Side chains at the interface of a nanobody and a Trp-rich protein

Our target was a TIGR02450 family Trp-rich protein from Betaproteobacteria, or possibly one domain of it: MNPLNPKKLLLTKWTAVTPVAKQKHFLVSRVVQPDLPTDPIELVELEAVFSKATQIMPWRDLQDEGVWKQGWV

Our starting binder was a nanobody of 124 residues: DVQLVESGGGLVQAGGSLRLSCAASGFSLDEYFVYWGRQAPGKGREWVSGIQKNTTTTAYASSVKGRFTISRDNAKNTLYLQMNNLKPEDTALYYCARVGDTIEGGSTVLYAHWGQGTQVTVSS

This is the structural model for those sequences.
């Protein structure tokens, strides 16, 4: 499990362990702000480097080392 | 105005089923990432399930996979959560939400907009 701080995820680089549709390298392009500023961050926007396609996911999904590795490897 | 109104909550016995609805107004559901979250008494918020914009791609929290199904009816502009095999630990306030862009100080920012929620109580 990757130890992560969601307040520091912006612009971090990620690699899908099992690429889908040739999309292997990703960037946290934005952090979703919660409805109230005191609520915890739950979601990030991930951008595929190759296609520029974006998706929204829980930041905790990045902690799964079976799916994601830190950096572009 | 963006509005999300949840319904379908209630009291149900463990093992039972409920279907939650989220009626959206002021925007089209298929153009935004939309999701269900929940908050149990005395606990933090938990993301439950979401659908990516302009797709049928869905994702689920591990605690609900195989039991919950998210769906979107674009004609009715309504998001659904079918909950089967309910457990007491599923007891929570369930809310639907949209992730949208807004402009603050000349920059585009992603914000989650939430509904007020509908209570689900699962008795043993």
């Amino acid at each position: 499990m990757n130890p992560l701080n969601p307040k520091k995820l912006l612009l971090t680089k990620w690699t899908a362990v099992t690429p889908v549709a040739k999309q292997k390298h990703f960037l946290v392009s934005r952090v979703v702000q919660p409805d109230l500023p005191t609520d915890p961050i739950e979601l990030v926007e991930l951008e595929a480097v190759f296609s520029k396609a974006t998706q929204i996911m829980p930041w905790r999904d990045l902690q799964d080392e079976g799916v994601w590795k830190q950096g572009w490897v | 105005d963006v509005q999300l109104v949840e319904s379908g909550g209630g009291l149900v016995q463990a093992g039972g089923s409920l279907r939650l609805s989220c009626a959206a107004s002021g925007f089209s559901l298929d153009e935004y990432f939309v999701y269900w979250g929940r908050q149990a008494p005395g606990k933090g918020r938990e993301w439950v399930s979401g659908i990516q914009k302009n797709t049928t791609t869905t994702a689920y929290a591990s605690s609900v996979k195989g039991r919950f199904t998210i769906s979107r009816d674009n004609a009715k502009n309504t998001l659904y959560l079918q909950m089967n095999n309910l457990k007491p630990e599923d007891t929570a306030l369930y809310y639907c939400a949209r992730v949208g862009d807004t402009i603050e100080g000349g920059s585009t920012v992603l914000y989650a907009h939430w509904g007020q929620g509908t209570q689900v109580t699962v008795s043993s």

The site spanned the target's strands, including Arg30, Leu43 and Ile56, and its loop residues between Val32 and Glu42. Numbering here runs sequentially along each chain and follows no antibody scheme. All structures and binding outcomes were computed, not measured.

At the start, the binder's CDR1 laid Phe33 on target Ile56 and Tyr35 on target Leu43, while Gln52 of CDR2 met target Gln55 and Ile56. CDR3 ran past target Arg30 and Val32 and paired its backbone with that of target Gln33. From the framework, Trp47 rested on target Leu43 and Pro58, and Arg45 and Trp114 reached the target's acidic loop. This design was our first baseline, meaning the best so far, on which each step was built and against which it was judged.

When we introduced glycine in place of Val99, tyrosine in place of Leu110 and histidine in place of Tyr111, we saw far looser predicted binding. These CDR3 residues had covered target Arg30, Val32, Gln33 and Glu45, and the variant could not be placed reliably. No single substitution could be blamed.

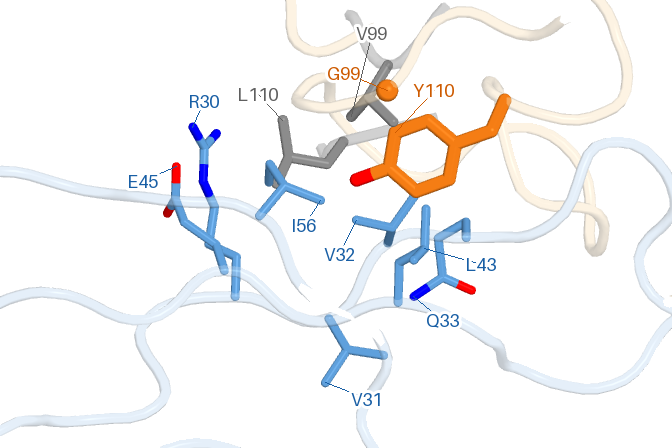
Binder Tyr110 and Gly99 are laid onto the earlier pose near target Arg30, Val32 and Glu45, with old side chains gray, new ones orange and target residues blue. Only one of the repeated predictions is pictured each time, with dashes for its possible hydrogen bonds; only those that persist from model to model count as bonds in the text.

Carrying tryptophan in place of Leu110, the binder was impaired in predicted binding. The leucine had sat against target Arg30, Val32 and Glu45, its backbone hydrogen-bonded to target Gln33. Tryptophan gave no dependable pose, perhaps because its double ring did not fit there.

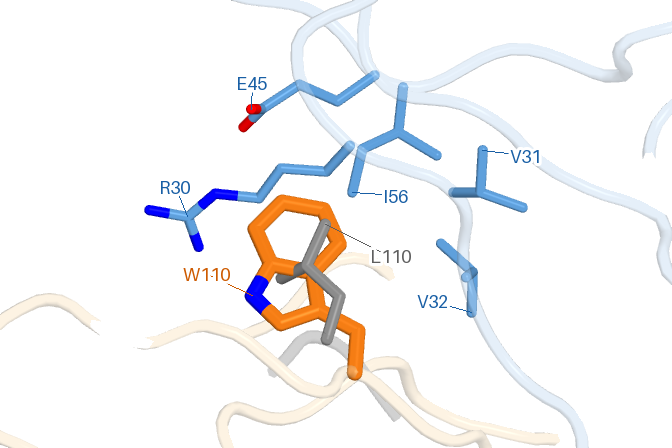
Tryptophan replaces binder Leu110 near target Arg30, Val32 and Glu45.

After isoleucine went in place of Gln52, the binder was expected to bind far more loosely. Glutamine had leaned on target Gln55 and hydrogen-bonded to the backbone of target Ile56. An isoleucine side chain cannot make that bond, which may be why no clear binding arrangement emerged.

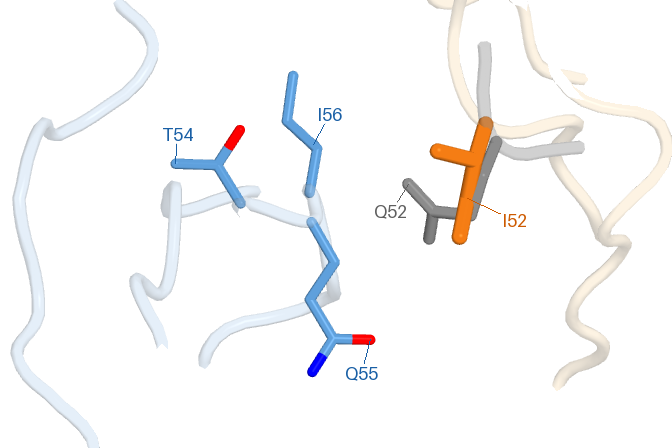
Isoleucine replaces binder Gln52 near target Gln55 and Ile56.

Predicted affinity with valine in place of Tyr35 was reduced. The short side chain only grazed target Leu43, where the ring had packed, suggesting that reach mattered. Binder Arg45 also switched its salt bridge from target Asp39 to Asp35, and binder Tyr111 came off target Gln33.

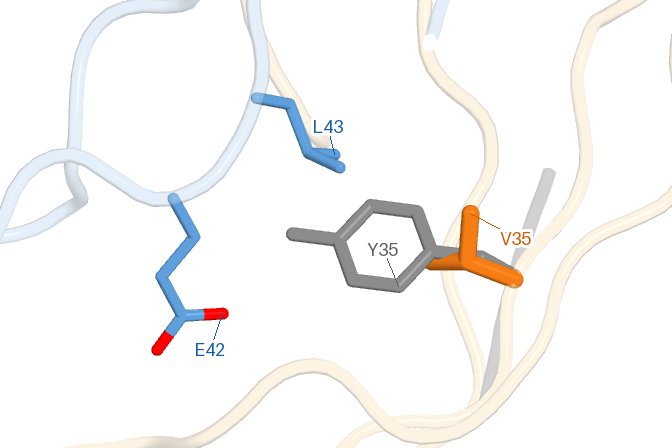
Valine replaces binder Tyr35 near target Glu42 and Leu43.

When we put threonine in place of Phe33, serine in place of Thr108 and phenylalanine in place of Leu110, modelled binding became far looser. Thr108 of CDR3 had only brushed target Arg30, whereas Phe33 and Leu110 had covered hydrophobic target side chains. Without a trustworthy pose, their effects could not be separated.

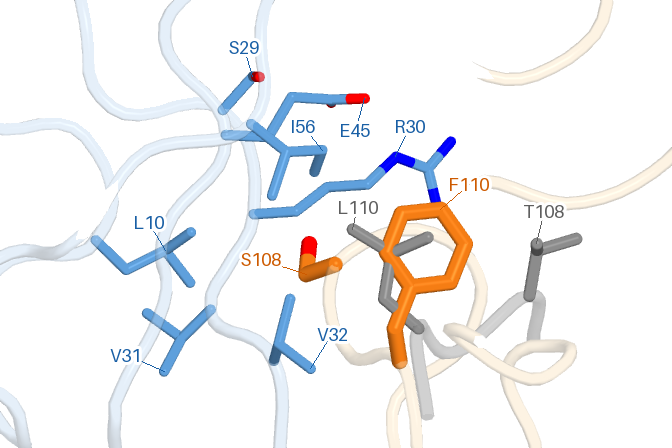
Phenylalanine and serine replace binder Leu110 and Thr108 near target Arg30, Val32 and Glu45.

Carrying histidine in place of Tyr35, the binder fell below the baseline in computed binding. Histidine kept a ring but scarcely reached target Leu43. Being smaller and more polar, it was probably a poorer partner for a leucine.

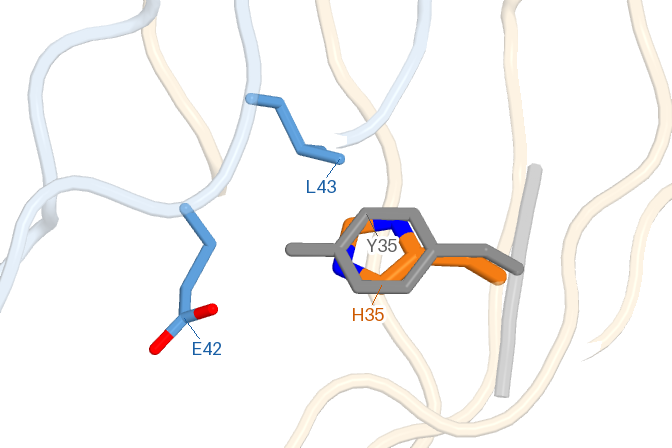
Histidine replaces binder Tyr35 near target Glu42 and Leu43.

After tyrosine went in place of Phe33, the binder was expected to bind tighter, and this became the baseline. The ring still lay on target Ile56, now bearing a hydroxyl. Elsewhere, binder Trp47 gained a backbone hydrogen bond to target Glu42, while binder Arg45 lost its packing and salt bridge with target Asp39. The hydroxyl had no evident partner, so the contacts did not clearly explain the gain.

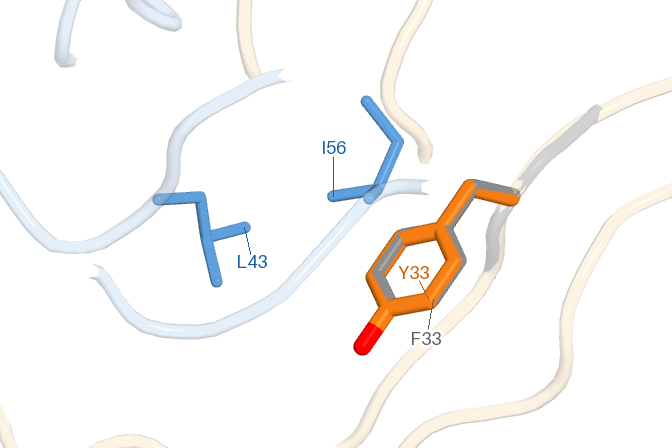
Tyrosine replaces binder Phe33 near target Leu43 and Ile56.

Predicted affinity with isoleucine in place of the new Tyr33 was greatly reduced. With the ring gone from target Ile56, the complex became uncertain. Isoleucine is hydrophobic too, so the position seemed to need a broad aromatic face.

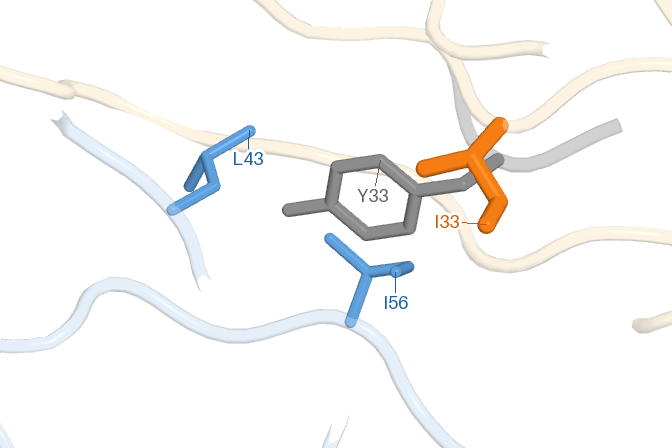
Isoleucine replaces binder Tyr33 near target Leu43 and Ile56.

When we introduced valine in place of Tyr33 and aspartate in place of both Gln52 and Leu110, we saw far looser predicted binding. No reliable pose remained. Losing the ring on target Ile56, losing the hydrogen-bond donor to its backbone, and putting a negative charge near target Glu45 could each have contributed.

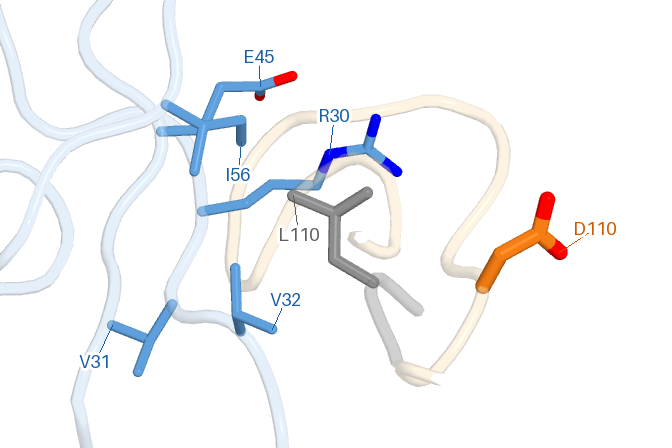
Aspartate in place of binder Leu110 is laid onto the earlier pose near target Arg30, Val32 and Glu45.

Carrying histidine in place of Gln52, the binder was greatly impaired in modelled binding. The packing on target Gln55 and the hydrogen bond to target Ile56 gave way to a glancing contact with the latter. Histidine can donate a hydrogen bond, but its rigid ring presumably could not aim one here.

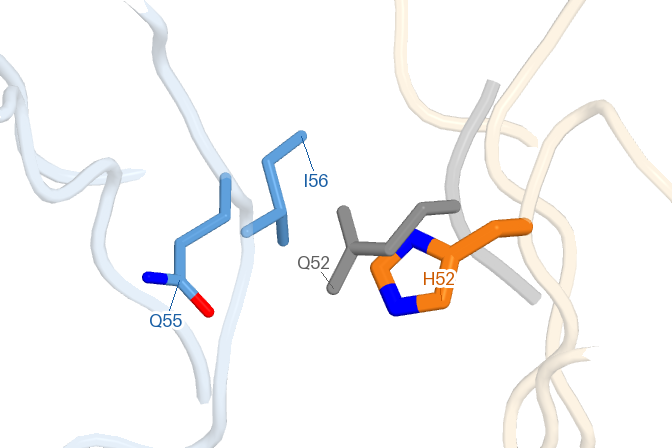
Histidine replaces binder Gln52 near target Gln55 and Ile56.

After arginine went in place of Tyr35, the binder was expected to bind far more loosely. It found no convincing position on the target. Arginine had the length, but its charged tip was probably ill suited to target Leu43, which the ring had covered.

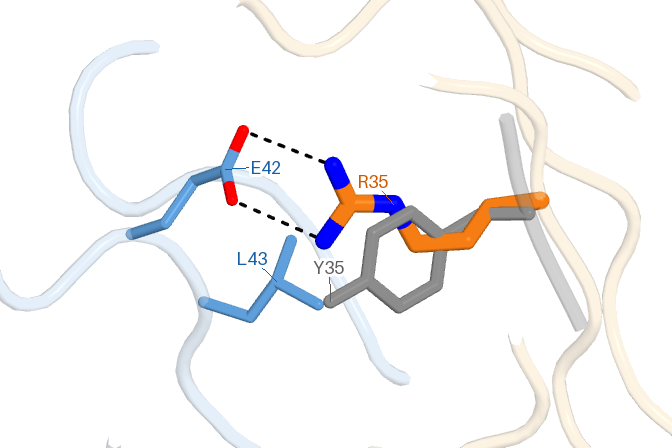
Arginine replaces binder Tyr35 near target Glu42 and Leu43.

Computed affinity with valine in place of Tyr35, this time on the Tyr33 baseline, was greatly reduced. Valine made no lasting contact with target Leu43 or its neighbours. Binder Trp47 and Ala112 lost their backbone hydrogen bonds to target Glu42 and Gln33, and binder Trp114 left target Asp39, although binder Arg45 gained a salt bridge to target Asp35. Tyr35 may therefore have helped seat the wider interface.

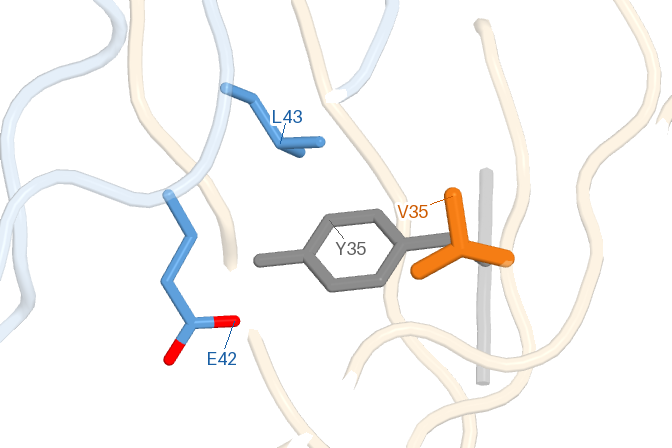
Valine replaces binder Tyr35 beside target Glu42 and Leu43.

When we put aspartate in place of Tyr33, tyrosine in place of Leu110 and glutamine in place of Ala112, predicted binding became far looser. The pose was unresolved. A charge had replaced the ring on target Ile56, and both CDR3 residues paired with the backbone of target Gln33 had grown bulkier, so there were several possible causes.

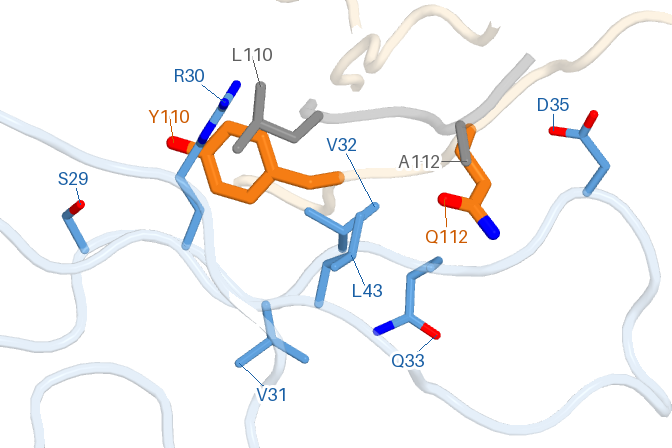
Tyrosine and glutamine replace binder Leu110 and Ala112 near target Arg30, Val32 and Gln33.

Carrying methionine in place of Gln52, the binder fell far below the baseline in predicted binding. Methionine, similar in length, still rested on target Gln55 but made no hydrogen bond to target Ile56. This step was our clearest hint that the glutamine's amide mattered beyond its packing.

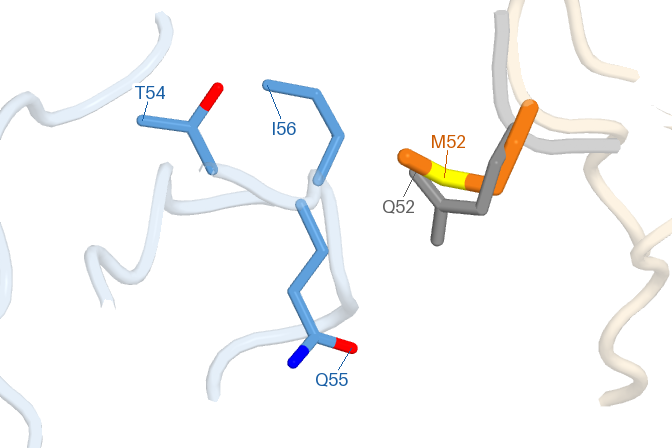
Methionine replaces binder Gln52 near target Gln55 and Ile56.

After glutamine went in place of Leu110, the binder was expected to bind more loosely. The packing on target Arg30, Val32 and Glu45 disappeared, and the backbone bond to target Gln33 dwindled to a faint touch. Binder Arg45 regained its salt bridge to target Asp39, while binder Trp47 lost its bond to target Glu42. Leucine's nonpolar fit may have held this part of CDR3 in register.

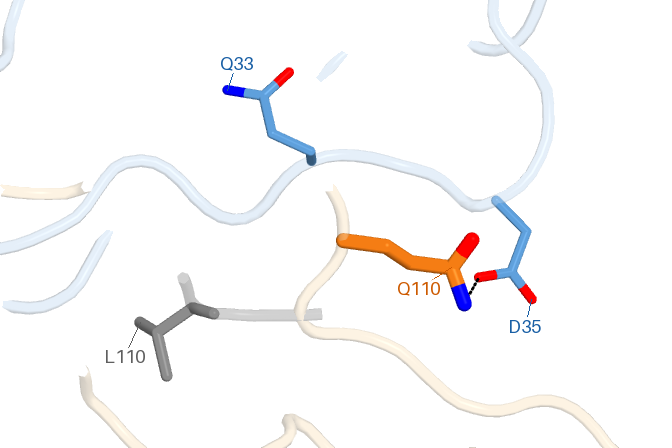
Glutamine replaces binder Leu110 near target Gln33 and Asp35, with the old binder laid onto the new pose.

Modelled affinity with tryptophan in place of Val99 was greatly reduced. Valine had nestled against target Val32, and the variant could not be positioned with confidence. There was probably too little room for so large a ring.

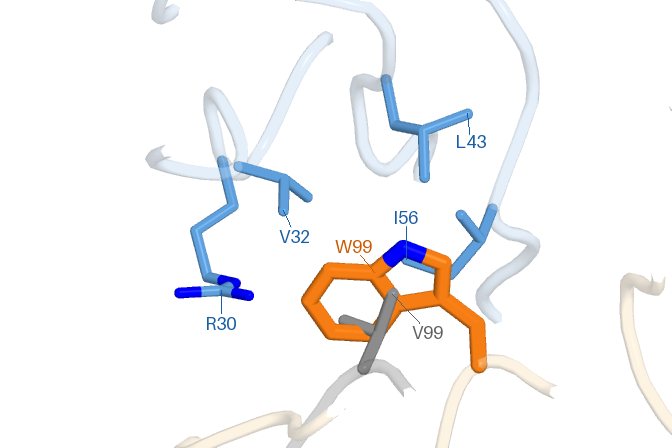
Tryptophan replaces binder Val99 near target Val32, Leu43 and Ile56.

When we introduced glutamate in place of Asp101, we saw tighter predicted binding, and the substitution joined Tyr33 in the baseline. This CDR3 position kept its salt bridge with target Arg30, and the extra methylene may have let the charges meet more comfortably. The gain came even though binder Trp47 lost its bond to target Glu42 and binder Val109 came off target Gln33.

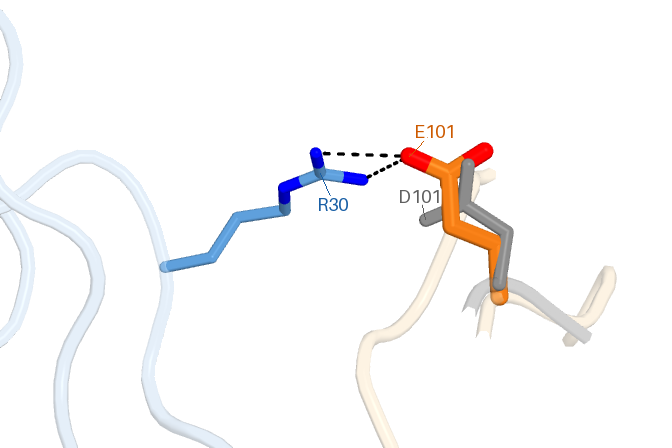
Glutamate replaces binder Asp101 near target Arg30.

Carrying tyrosine in place of Asp30, aspartate in place of Thr56 and arginine in place of Tyr111, the binder was improved in predicted binding, and all three were kept. Binder positions 30 in CDR1 and 56 in CDR2 had no persistent target contact before or after. Tyr111 had by then only skimmed target Val32 and Gln33, whereas arginine lay against Gln33 and hydrogen-bonded to the backbone of target Pro34. Binder Val109 returned to target Gln33, and binder Trp114 gained a backbone hydrogen bond to target Asp35. Arginine was a plausible contributor, but it was never tested alone.

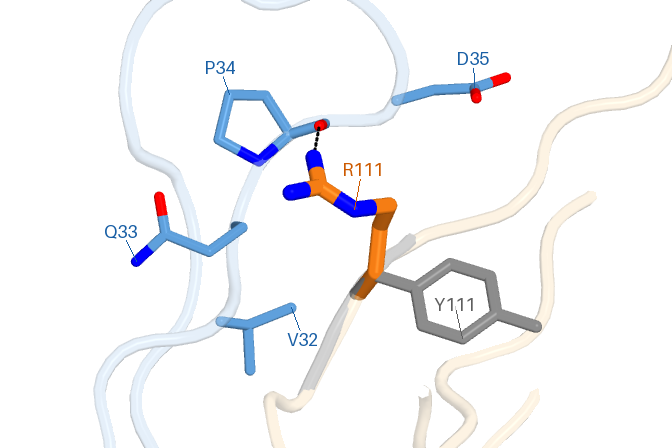
Arginine replaces binder Tyr111 near target Gln33, Pro34 and Asp35.

The best design overall thus carried Tyr30, Tyr33, Asp56, Glu101 and Arg111. It was predicted to bind far better than the start, with a confidently modelled interface in which binder Arg45 again bridged to target Asp39. Its sequence was: DVQLVESGGGLVQAGGSLRLSCAASGFSLYEYYVYWGRQAPGKGREWVSGIQKNTDTTAYASSVKGRFTISRDNAKNTLYLQMNNLKPEDTALYYCARVGETIEGGSTVLRAHWGQGTQVTVSS

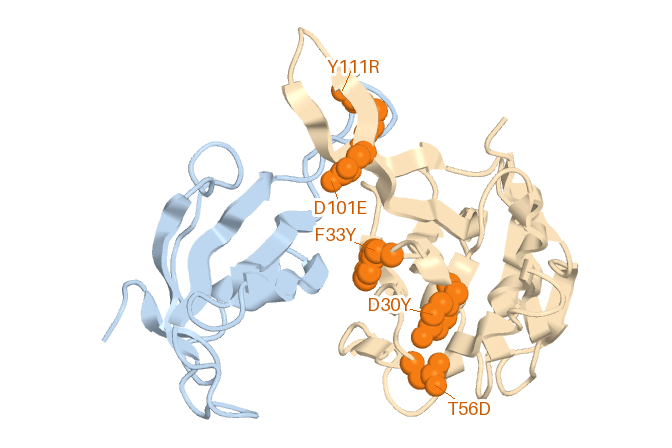
The final complex shows the target in pale blue and the binder in pale orange, with side chains changed from the start as orange spheres.

So what did this target want from a binder? The predictions favored aromatic rings over its hydrophobic strand residues: binder Tyr33 on target Ile56, binder Tyr35 on target Leu43, and the never-varied binder Trp47 on target Leu43 and Pro58. They favored glutamine at binder position 52, bonding to the target backbone, and modest aliphatic side chains, Val99 and Leu110, against target Val32, with the backbone of binder residues 110 and 112 paired to target Gln33. Around that core, they favored glutamate at 101 facing target Arg30 and, as part of a combined change, arginine at 111 along the target loop. They disfavored removing the ring at binder position 33, smaller or charged residues at 35, losing the amide at 52, tryptophan at 99, and bulkier or polar residues at 110.